Side-chain swaps in an antibody Fv against UPF0235 protein IH630_05350

The target was the archaeal UPF0235 protein IH630_05350, or possibly one domain of it.

Target sequence: MPRARDGYTQPTTGGCLIWIDASPGASKTETTGVNQWRKALQIKIAAQPKEGEANEELVRFISEALSIPRKGIEIVSGHRSSSKVIMVPMTEERVLRIFGE

Starting Fv, with heavy (H:) and light (L:) chains each numbered sequentially: VH: EVQLQESGPSLVKPSQTLSLTCSVTGDSVTSSWWSWIRKFPGNKLEYMGYISFDGSTYYHPSLKSRISITRDTSKNQYYLQLNSVTTEDTATYYCASGTGSVWGAGTTVTVSS VL: DIVLTQSPATLSVTPGDSVSLSCRASQSISINVHWYQQKSHESPRLLIKYLGFRNSGIPSRFSGSGSGTDFTLSINSVETEDFGMYFCQQRLQQPQTFGGGTKLEIK

Backbone model:
Amino acid sequence: MPRARDGYTQPTTGGCLIWIDASPGASKTETTGVNQWRKALQIKIAAQPKEGEANEELVRFISEALSIPRKGIEIVSGHRSSSKVIMVPMTEERVLRIFGE
Amino acid sequence: EVQLQESGPSLVKPSQTLSLTCSVTGDSVTSSWWSWIRKFPGNKLEYMGYISFDGSTYYHPSLKSRISITRDTSKNQYYLQLNSVTTEDTATYYCASGTGSVWGAGTTVTVSS
Amino acid sequence: DIVLTQSPATLSVTPGDSVSLSCRASQSISINVHWYQQKSHESPRLLIKYLGFRNSGIPSRFSGSGSGTDFTLSINSVETEDFGMYFCQQRLQQPQTFGGGTKLEIK
Repeated sequence: MPRARDGYTQPTTGGCLIWIDASPGASKTETTGVNQWRKALQIKIAAQPKEGEANEELVRFISEALSIPRKGIEIVSGHRSSSKVIMVPMTEERVLRIFGE
Repeated sequence: EVQLQESGPSLVKPSQTLSLTCSVTGDSVTSSWWSWIRKFPGNKLEYMGYISFDGSTYYHPSLKSRISITRDTSKNQYYLQLNSVTTEDTATYYCASGTGSVWGAGTTVTVSS
Repeated sequence: DIVLTQSPATLSVTPGDSVSLSCRASQSISINVHWYQQKSHESPRLLIKYLGFRNSGIPSRFSGSGSGTDFTLSINSVETEDFGMYFCQQRLQQPQTFGGGTKLEIK
């Protein structure tokens, strides 16, 4: 998929796209930095990679971190993959302020 | 499964207000953003506006003096109101999820004397 | 406003042919293009989101490609149910706009 962006975000109407590398099976859900080569936000997930559990925990984490409703978050790509693209109803500027550049 | 259904009049007289309802099932109207889009005769699509999960709205600049998009959380519905219609407002009106992944069936509205 | 120009206006093909539909933007929209199919008397159906991500349930014969200002919807081995209108939409900035459409019809 296209990855010709500077960082892990791209603006879109209604919000912002976020490229994420998710690592299930962690003890705590947290961001662990930005992978500059892959241009993705790295997130450890406190859930097993089964039947959407990791996706539900990821969405819960993002919802809480950005103070947006869970159902406002769309998994655009990567439902069954560690490499995911999500759309959040928040400006790119605010996303970068919260998760860093 | 999210489903959207438009309802409202099929015929409206010039200068009157067009009022349409979109009924949302399978999701809460406050958990996402929701749009109105219309298709004119000749297959031209126009994005009219949306209402976001927090109630904030966006309106197409050409419509912003006459359009209102609102919602009723208890009925799980959102609404289009378009004031002072003319024959140029004749179109098929769609409600759609903000992502564009779900559309209502559409309702054709004719503006005529 | 960002203008999207779709070409050709009409494309006549035989089932089994592979086709490419063009959408050109008046300025760069990055990956912010969606593609929709609309058959007669039906609502639009989202096929491709954000340049190349197929929507849930869309057959793999549909794919999107391109960059910046030039975008293509490809249909590999057209099936009889694929005939209808196809629209591109830009979602980078308001107002969101649609192309004028390409009619895919049976030769």

All structures and binding effects described here were predicted by computer, not measured in a laboratory.

The first mutant combined L:G52Y and L:Q96Y. L:Gly52, in CDR-L2, had no steady contact with the target, while L:Gln96, in CDR-L3, hydrogen-bonded to the target's Thr13 and packed against it. Swapping in both tyrosines gave a far weaker predicted binder than the starting design, which remained the baseline. The mutant could not be placed reliably on the target, so its contacts were unknown. Either ring may have been too bulky for its site, but the pair did not reveal which mattered.

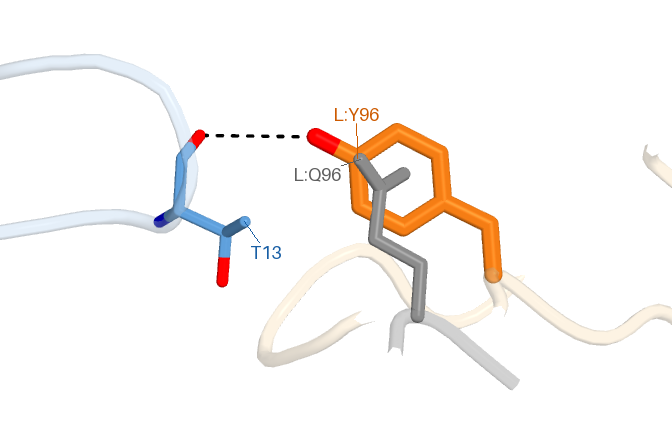
L:Q96Y beside target Thr13, with the old side chain in gray, the new one in orange and target residues in blue. Throughout, dashed lines are the polar contacts of just the one model drawn; the text counts only contacts that most of the models share.

The next mutant carried L:L51P, replacing a CDR-L2 leucine that packed against the target's Pro2. This variant showed greatly reduced binding in the prediction and was discarded. No dependable bound arrangement emerged. Proline restricts the backbone and lacks an amide hydrogen, so it may have distorted the loop and displaced neighboring residues that also touched the target.

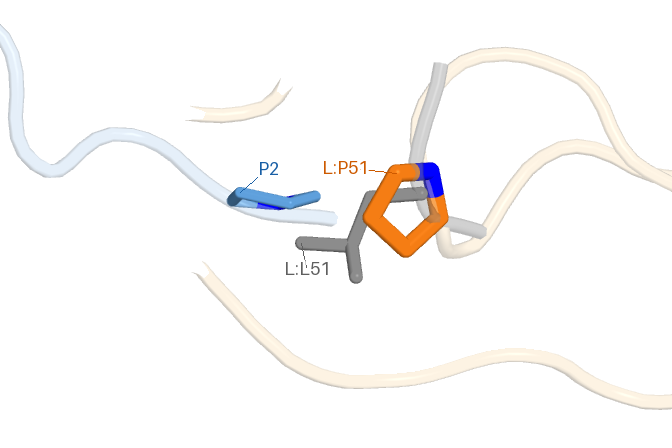
L:L51P near target Pro2, with the mutant laid onto the earlier design's pose.

One position earlier, L:Y50V replaced a tyrosine that lay against the target's Thr12, Leu17 and Val76. With this swap engineered in, the target was predicted to find the Fv a much looser partner, and the baseline stood. The position of the Fv on the target became uncertain. Valine is hydrophobic, but it was probably too short to cover the surface that the flat tyrosine ring had spanned.

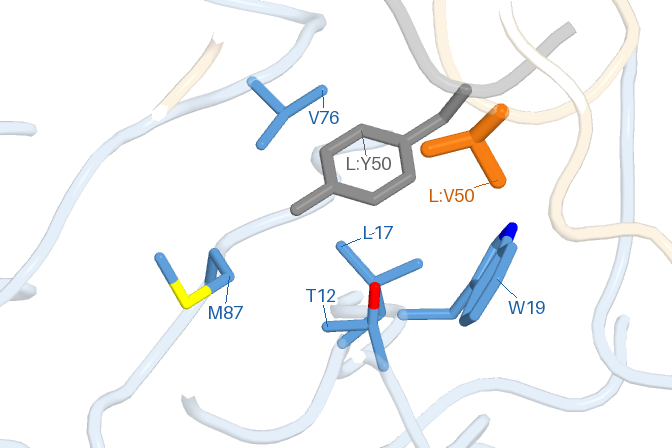
L:Y50V among target Thr12, Leu17, Trp19, Val76 and Met87.

In the heavy chain, H:F53H changed a CDR-H2 phenylalanine that rested on the target's Pro69 and Pro89. With histidine introduced, the predicted affinity fell, so phenylalanine stayed. H:His53 still packed against both prolines. Aromatic faces pair well with proline rings, and the smaller, more polar histidine probably gained less from burial there while costing more to strip of water.

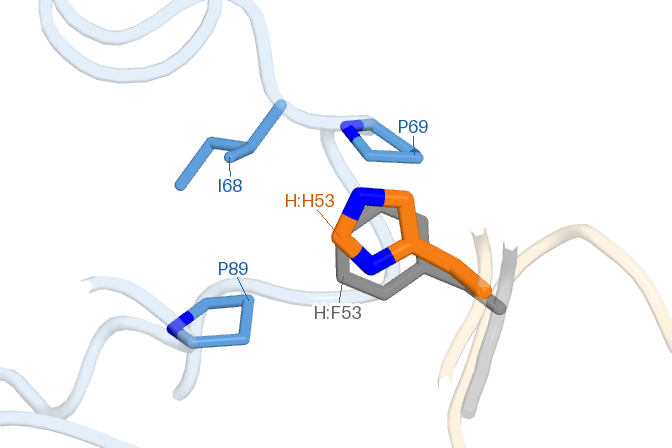
H:F53H with target Ile68, Pro69 and Pro89.

The swap L:R91V altered a CDR-L3 arginine that used its backbone to hydrogen-bond with the target's Thr12 and Thr13, including a bond to the backbone of Thr13. The mutant's modelled engagement with the target intensified, and it became the baseline. L:Val91 kept all those bonds, while L:Ile31 lost its packing on target Leu17, so the contacts did not explain the gain. One possibility is that a compact, branched side chain supported the backbone bonds without bringing a long, flexible, charged group to the interface.

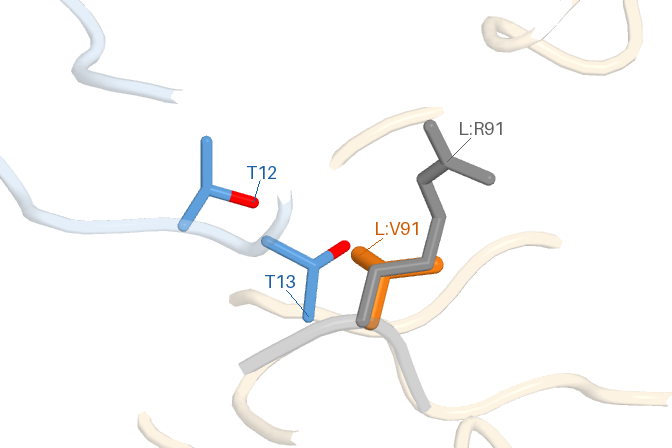
L:R91V next to target Thr12 and Thr13.

On this new baseline, L:G52P was paired with L:L92N. L:Gly52 only grazed the target's Pro2, and L:Leu92 brushed its Pro11, Thr12 and Thr13. This form of the Fv was predicted to grip the target about as tightly as the baseline, and neither swap was kept. L:Pro52 made no lasting contact, L:Asn92 just reached Thr13, and L:Leu51 no longer packed on Pro2. Both sites seemed peripheral, although opposing effects could have cancelled. Since the leucine's contact disappeared at no evident cost, the earlier drop with L:L51P probably involved more than losing that contact.

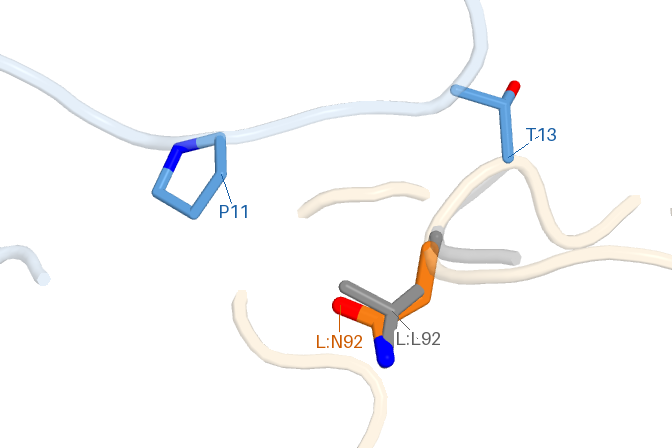
L:L92N near target Pro11 and Thr13.

Another mutant changed both CDR-L2 aromatics, through L:Y50W and L:F53N. L:Tyr50 covered the target's Thr12, Leu17 and Val76, and L:Phe53 spread across its Met1, Pro2, Val76, Ser77 and Val85. With these swapped in, the Fv ended up a weaker predicted binder, and the pair was dropped. L:Trp50 hydrogen-bonded to Thr12 and packed on Leu17, Val76 and target Met87, but L:Asn53 retained only Val76. Elsewhere, L:Ile31 regained Leu17, and L:Asn32 lost a hydrogen bond that it made in the baseline to the backbone of target Pro11. A small polar residue on a largely nonpolar patch was a plausible cause of the decline, but tryptophan's own effect could not be separated out.

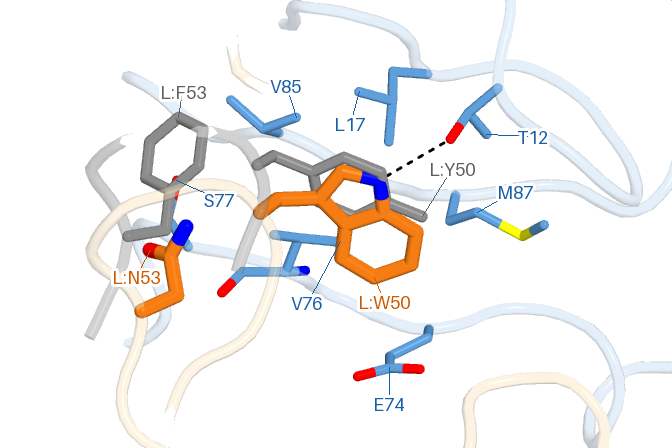
L:Y50W and L:F53N with target Thr12, Leu17, Glu74, Val76, Ser77, Val85 and Met87.

The same loop then received L:Y50M and L:G52L, replacing the tyrosine over the target's Thr12, Leu17 and Val76 and the glycine at the edge of its Pro2. This variant showed sharply reduced predicted binding and was not carried forward. It had no trustworthy pose from which to read contacts. Flexible methionine may have been a poor substitute for a rigid ring, in line with the valine result, though the added leucine could also have crowded the loop.

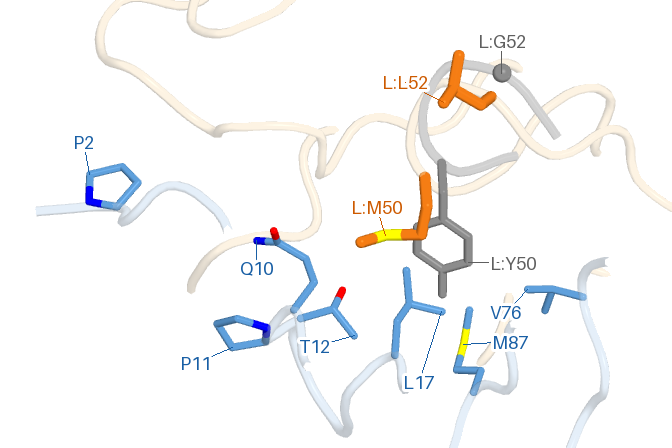
L:Y50M and L:G52L with target Pro2, Gln10, Pro11, Thr12, Leu17, Val76 and Met87.

In CDR-L1, L:N32M replaced an asparagine that hydrogen-bonded to the target's Thr12 and to the backbone of its Pro11. With methionine engineered in, the target was expected to find the Fv a looser partner, so the baseline was retained. L:Met32 packed on target Gln10 and Thr12 but formed neither bond. Nonpolar contact apparently could not make up for a small amide that fitted these polar groups.

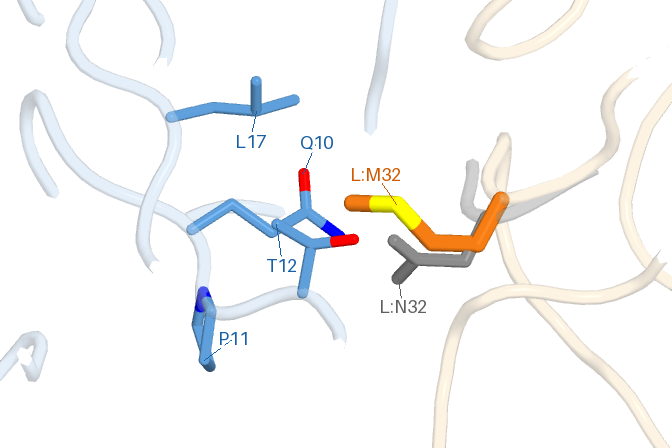
L:N32M among target Gln10, Pro11, Thr12 and Leu17.

The following mutant joined H:S31Y with L:Y50S. H:Ser31, in CDR-H1, packed on the target's Lys71 and shared a backbone hydrogen bond with its Gly72, while L:Tyr50 sat on its Thr12, Leu17 and Val76. With both swaps introduced, the computed affinity fell steeply, and they were set aside. The modelling settled on no convincing complex. Serine offered a hydroxyl but almost none of tyrosine's packing surface, and the result fitted a need for a ring at L:50. Extra bulk at H:31 may also have contributed.

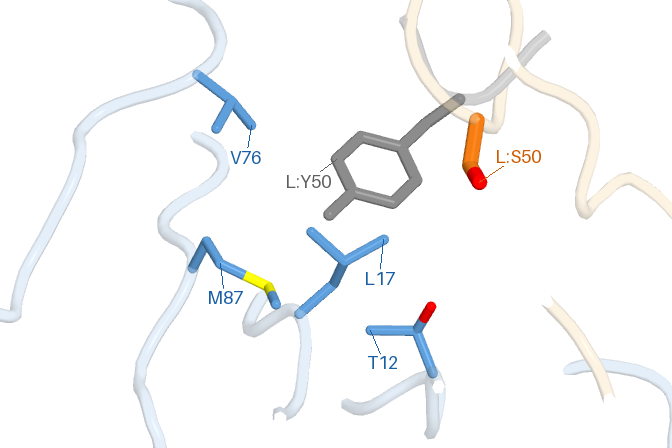
L:Y50S with target Thr12, Leu17, Val76 and Met87.

The single swap L:F53V replaced the phenylalanine lying across the target's Met1, Pro2, Val76, Ser77 and Val85. The mutant's predicted engagement with the target faded greatly, leaving the baseline in place. L:Val53 made only glancing contact with Val76. L:Leu51 lost Pro2, and L:Asn32 lost its bond to the target's Pro11 backbone. New contacts with the target did not compensate: L:Ile31 packed on Leu17, L:Asn32 bonded to Gln10, and L:Lys49 packed on Glu74. Taken with the asparagine mutant, this suggested that L:53 needed the reach of a broad ring, and that hydrophobicity alone was insufficient.

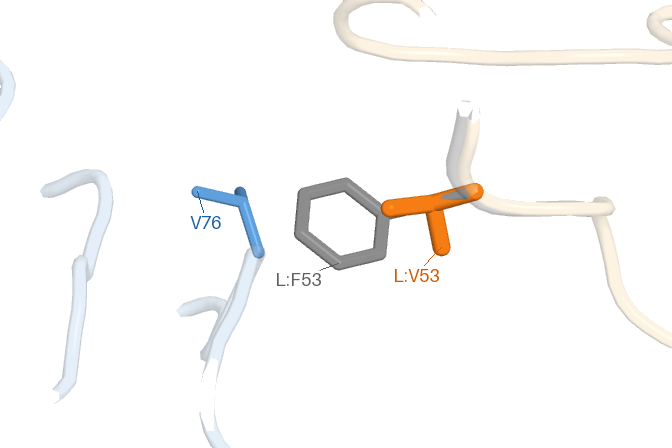
L:F53V beside target Val76, with the old binder laid onto the new pose.

The swap L:N32H revisited the asparagine bonded to the target's Thr12 and Pro11 backbone. The histidine form gripped the target less tightly in the model and was not adopted. Yet L:His32 kept both bonds, added one to target Gln10 and packed on Thr12, while L:Leu51 lost its packing on Pro2. The contacts gave no clear explanation. Both methionine and histidine are larger than asparagine, so the site may have been sensitive to size and geometry even when hydrogen bonding was preserved.

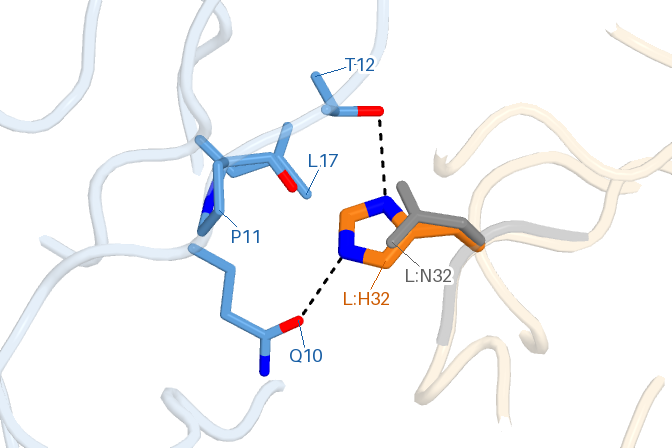
L:N32H among target Gln10, Pro11, Thr12 and Leu17.

Nearby in CDR-L1, L:S30T changed a serine that hydrogen-bonded to the target's Gln10. With threonine swapped in, the Fv ended up a stronger predicted binder, and this mutant became the baseline, now carrying L:R91V and L:S30T. L:Thr30 preserved the bond and also packed against Gln10. Threonine is serine with an extra methyl group, which probably supplied some buried surface without disturbing the hydroxyl.

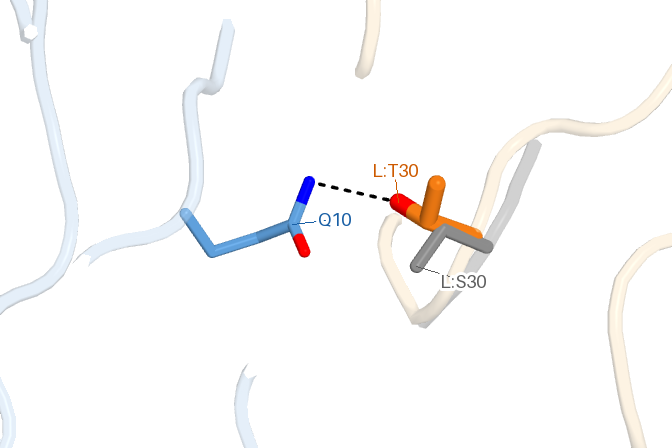
L:S30T next to target Gln10.

Then H:S31T was combined with L:Q93R. H:Ser31 packed on the target's Lys71, and L:Gln93, in CDR-L3, lightly touched its Thr13. The variant showed essentially unchanged predicted binding, and neither swap was retained. H:Thr31 still lay against Lys71, and L:Arg93 still only skimmed Thr13. Neither the methyl group nor the positive charge appeared to find a new partner, a reminder that the value of a serine-to-threonine swap depends on its surroundings.

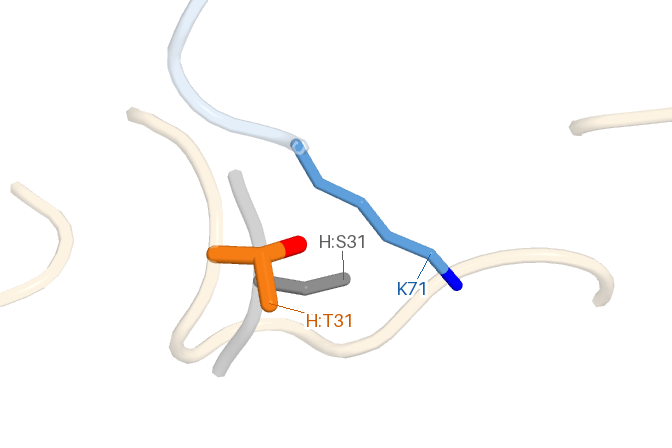
H:S31T beside target Lys71.

A further mutant paired H:S52Q with L:L92Y. H:Ser52, in CDR-H2, had no consistent target contact, and L:Leu92 brushed the target's Pro11, Thr12 and Thr13. With both engineered in, the target was predicted to find the Fv a tighter partner, and the mutant became the baseline. The new side chains did little directly: H:Gln52 grazed target Gly14 and Pro89, and L:Tyr92 grazed Thr13. However, H:Phe53 gained packing on target Ile68, and the backbone bond between H:Ser31 and target Gly72, absent from the preceding baseline, returned. The gain may therefore have come from better seating of the heavy-chain loops, but neither swap could be credited alone.

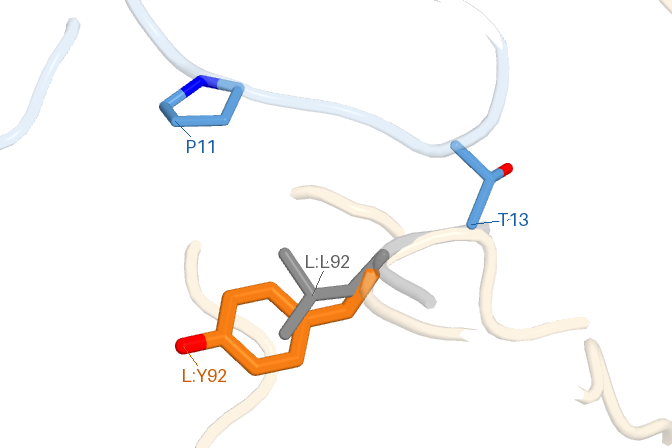
L:L92Y near target Pro11 and Thr13.

That mutant was the best design overall. It carried H:S52Q, L:S30T, L:R91V and L:L92Y, had a confidently modelled interface, and was predicted to bind far better than the starting Fv.

Final sequence: VH: EVQLQESGPSLVKPSQTLSLTCSVTGDSVTSSWWSWIRKFPGNKLEYMGYIQFDGSTYYHPSLKSRISITRDTSKNQYYLQLNSVTTEDTATYYCASGTGSVWGAGTTVTVSS VL: DIVLTQSPATLSVTPGDSVSLSCRASQSITINVHWYQQKSHESPRLLIKYLGFRNSGIPSRFSGSGSGTDFTLSINSVETEDFGMYFCQQVYQQPQTFGGGTKLEIK

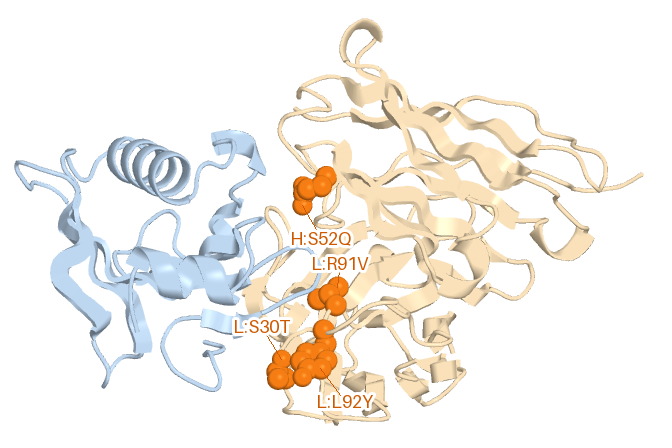
The whole final complex, with the target in pale blue, the Fv in pale orange and side chains that differ from the start as orange spheres.

For this target, the predictions favored broad rings on the nonpolar patches. The clearest cases were L:Tyr50 over the target's Thr12, Leu17 and Val76, L:Phe53 over its Met1, Pro2, Val76, Ser77 and Val85, and H:Phe53 against its Ile68, Pro69 and Pro89. Along the target's stretch from Gln10 to Thr13, they favored compact residues with well-placed hydrogen bonds: threonine at L:30, asparagine at L:32, and valine at L:91, where the backbone did the bonding. H:Gln52 and L:Tyr92 were supported only as a pair.

The final model also relied on contacts that were never tested in isolation. L:Gln96 bonded to target Thr13, L:Lys49 formed a salt bridge with target Glu74, and H:Ser31 bonded to the target's Gly72 backbone. H:Trp33 packed on the target's Gly14 and Met87, and L:Ile31 on its Pro2, Gln10 and Trp19.

The predictions argued against trading the key rings for smaller side chains, placing proline at L:51, or enlarging L:Asn32. Bulky residues at L:52, L:96 and H:31 remained suspect, having appeared only in double mutants with much weaker predicted binding. Overall, the modelling favored keeping the aromatic contacts intact and making modest swaps that preserved the hydrogen bonds around them.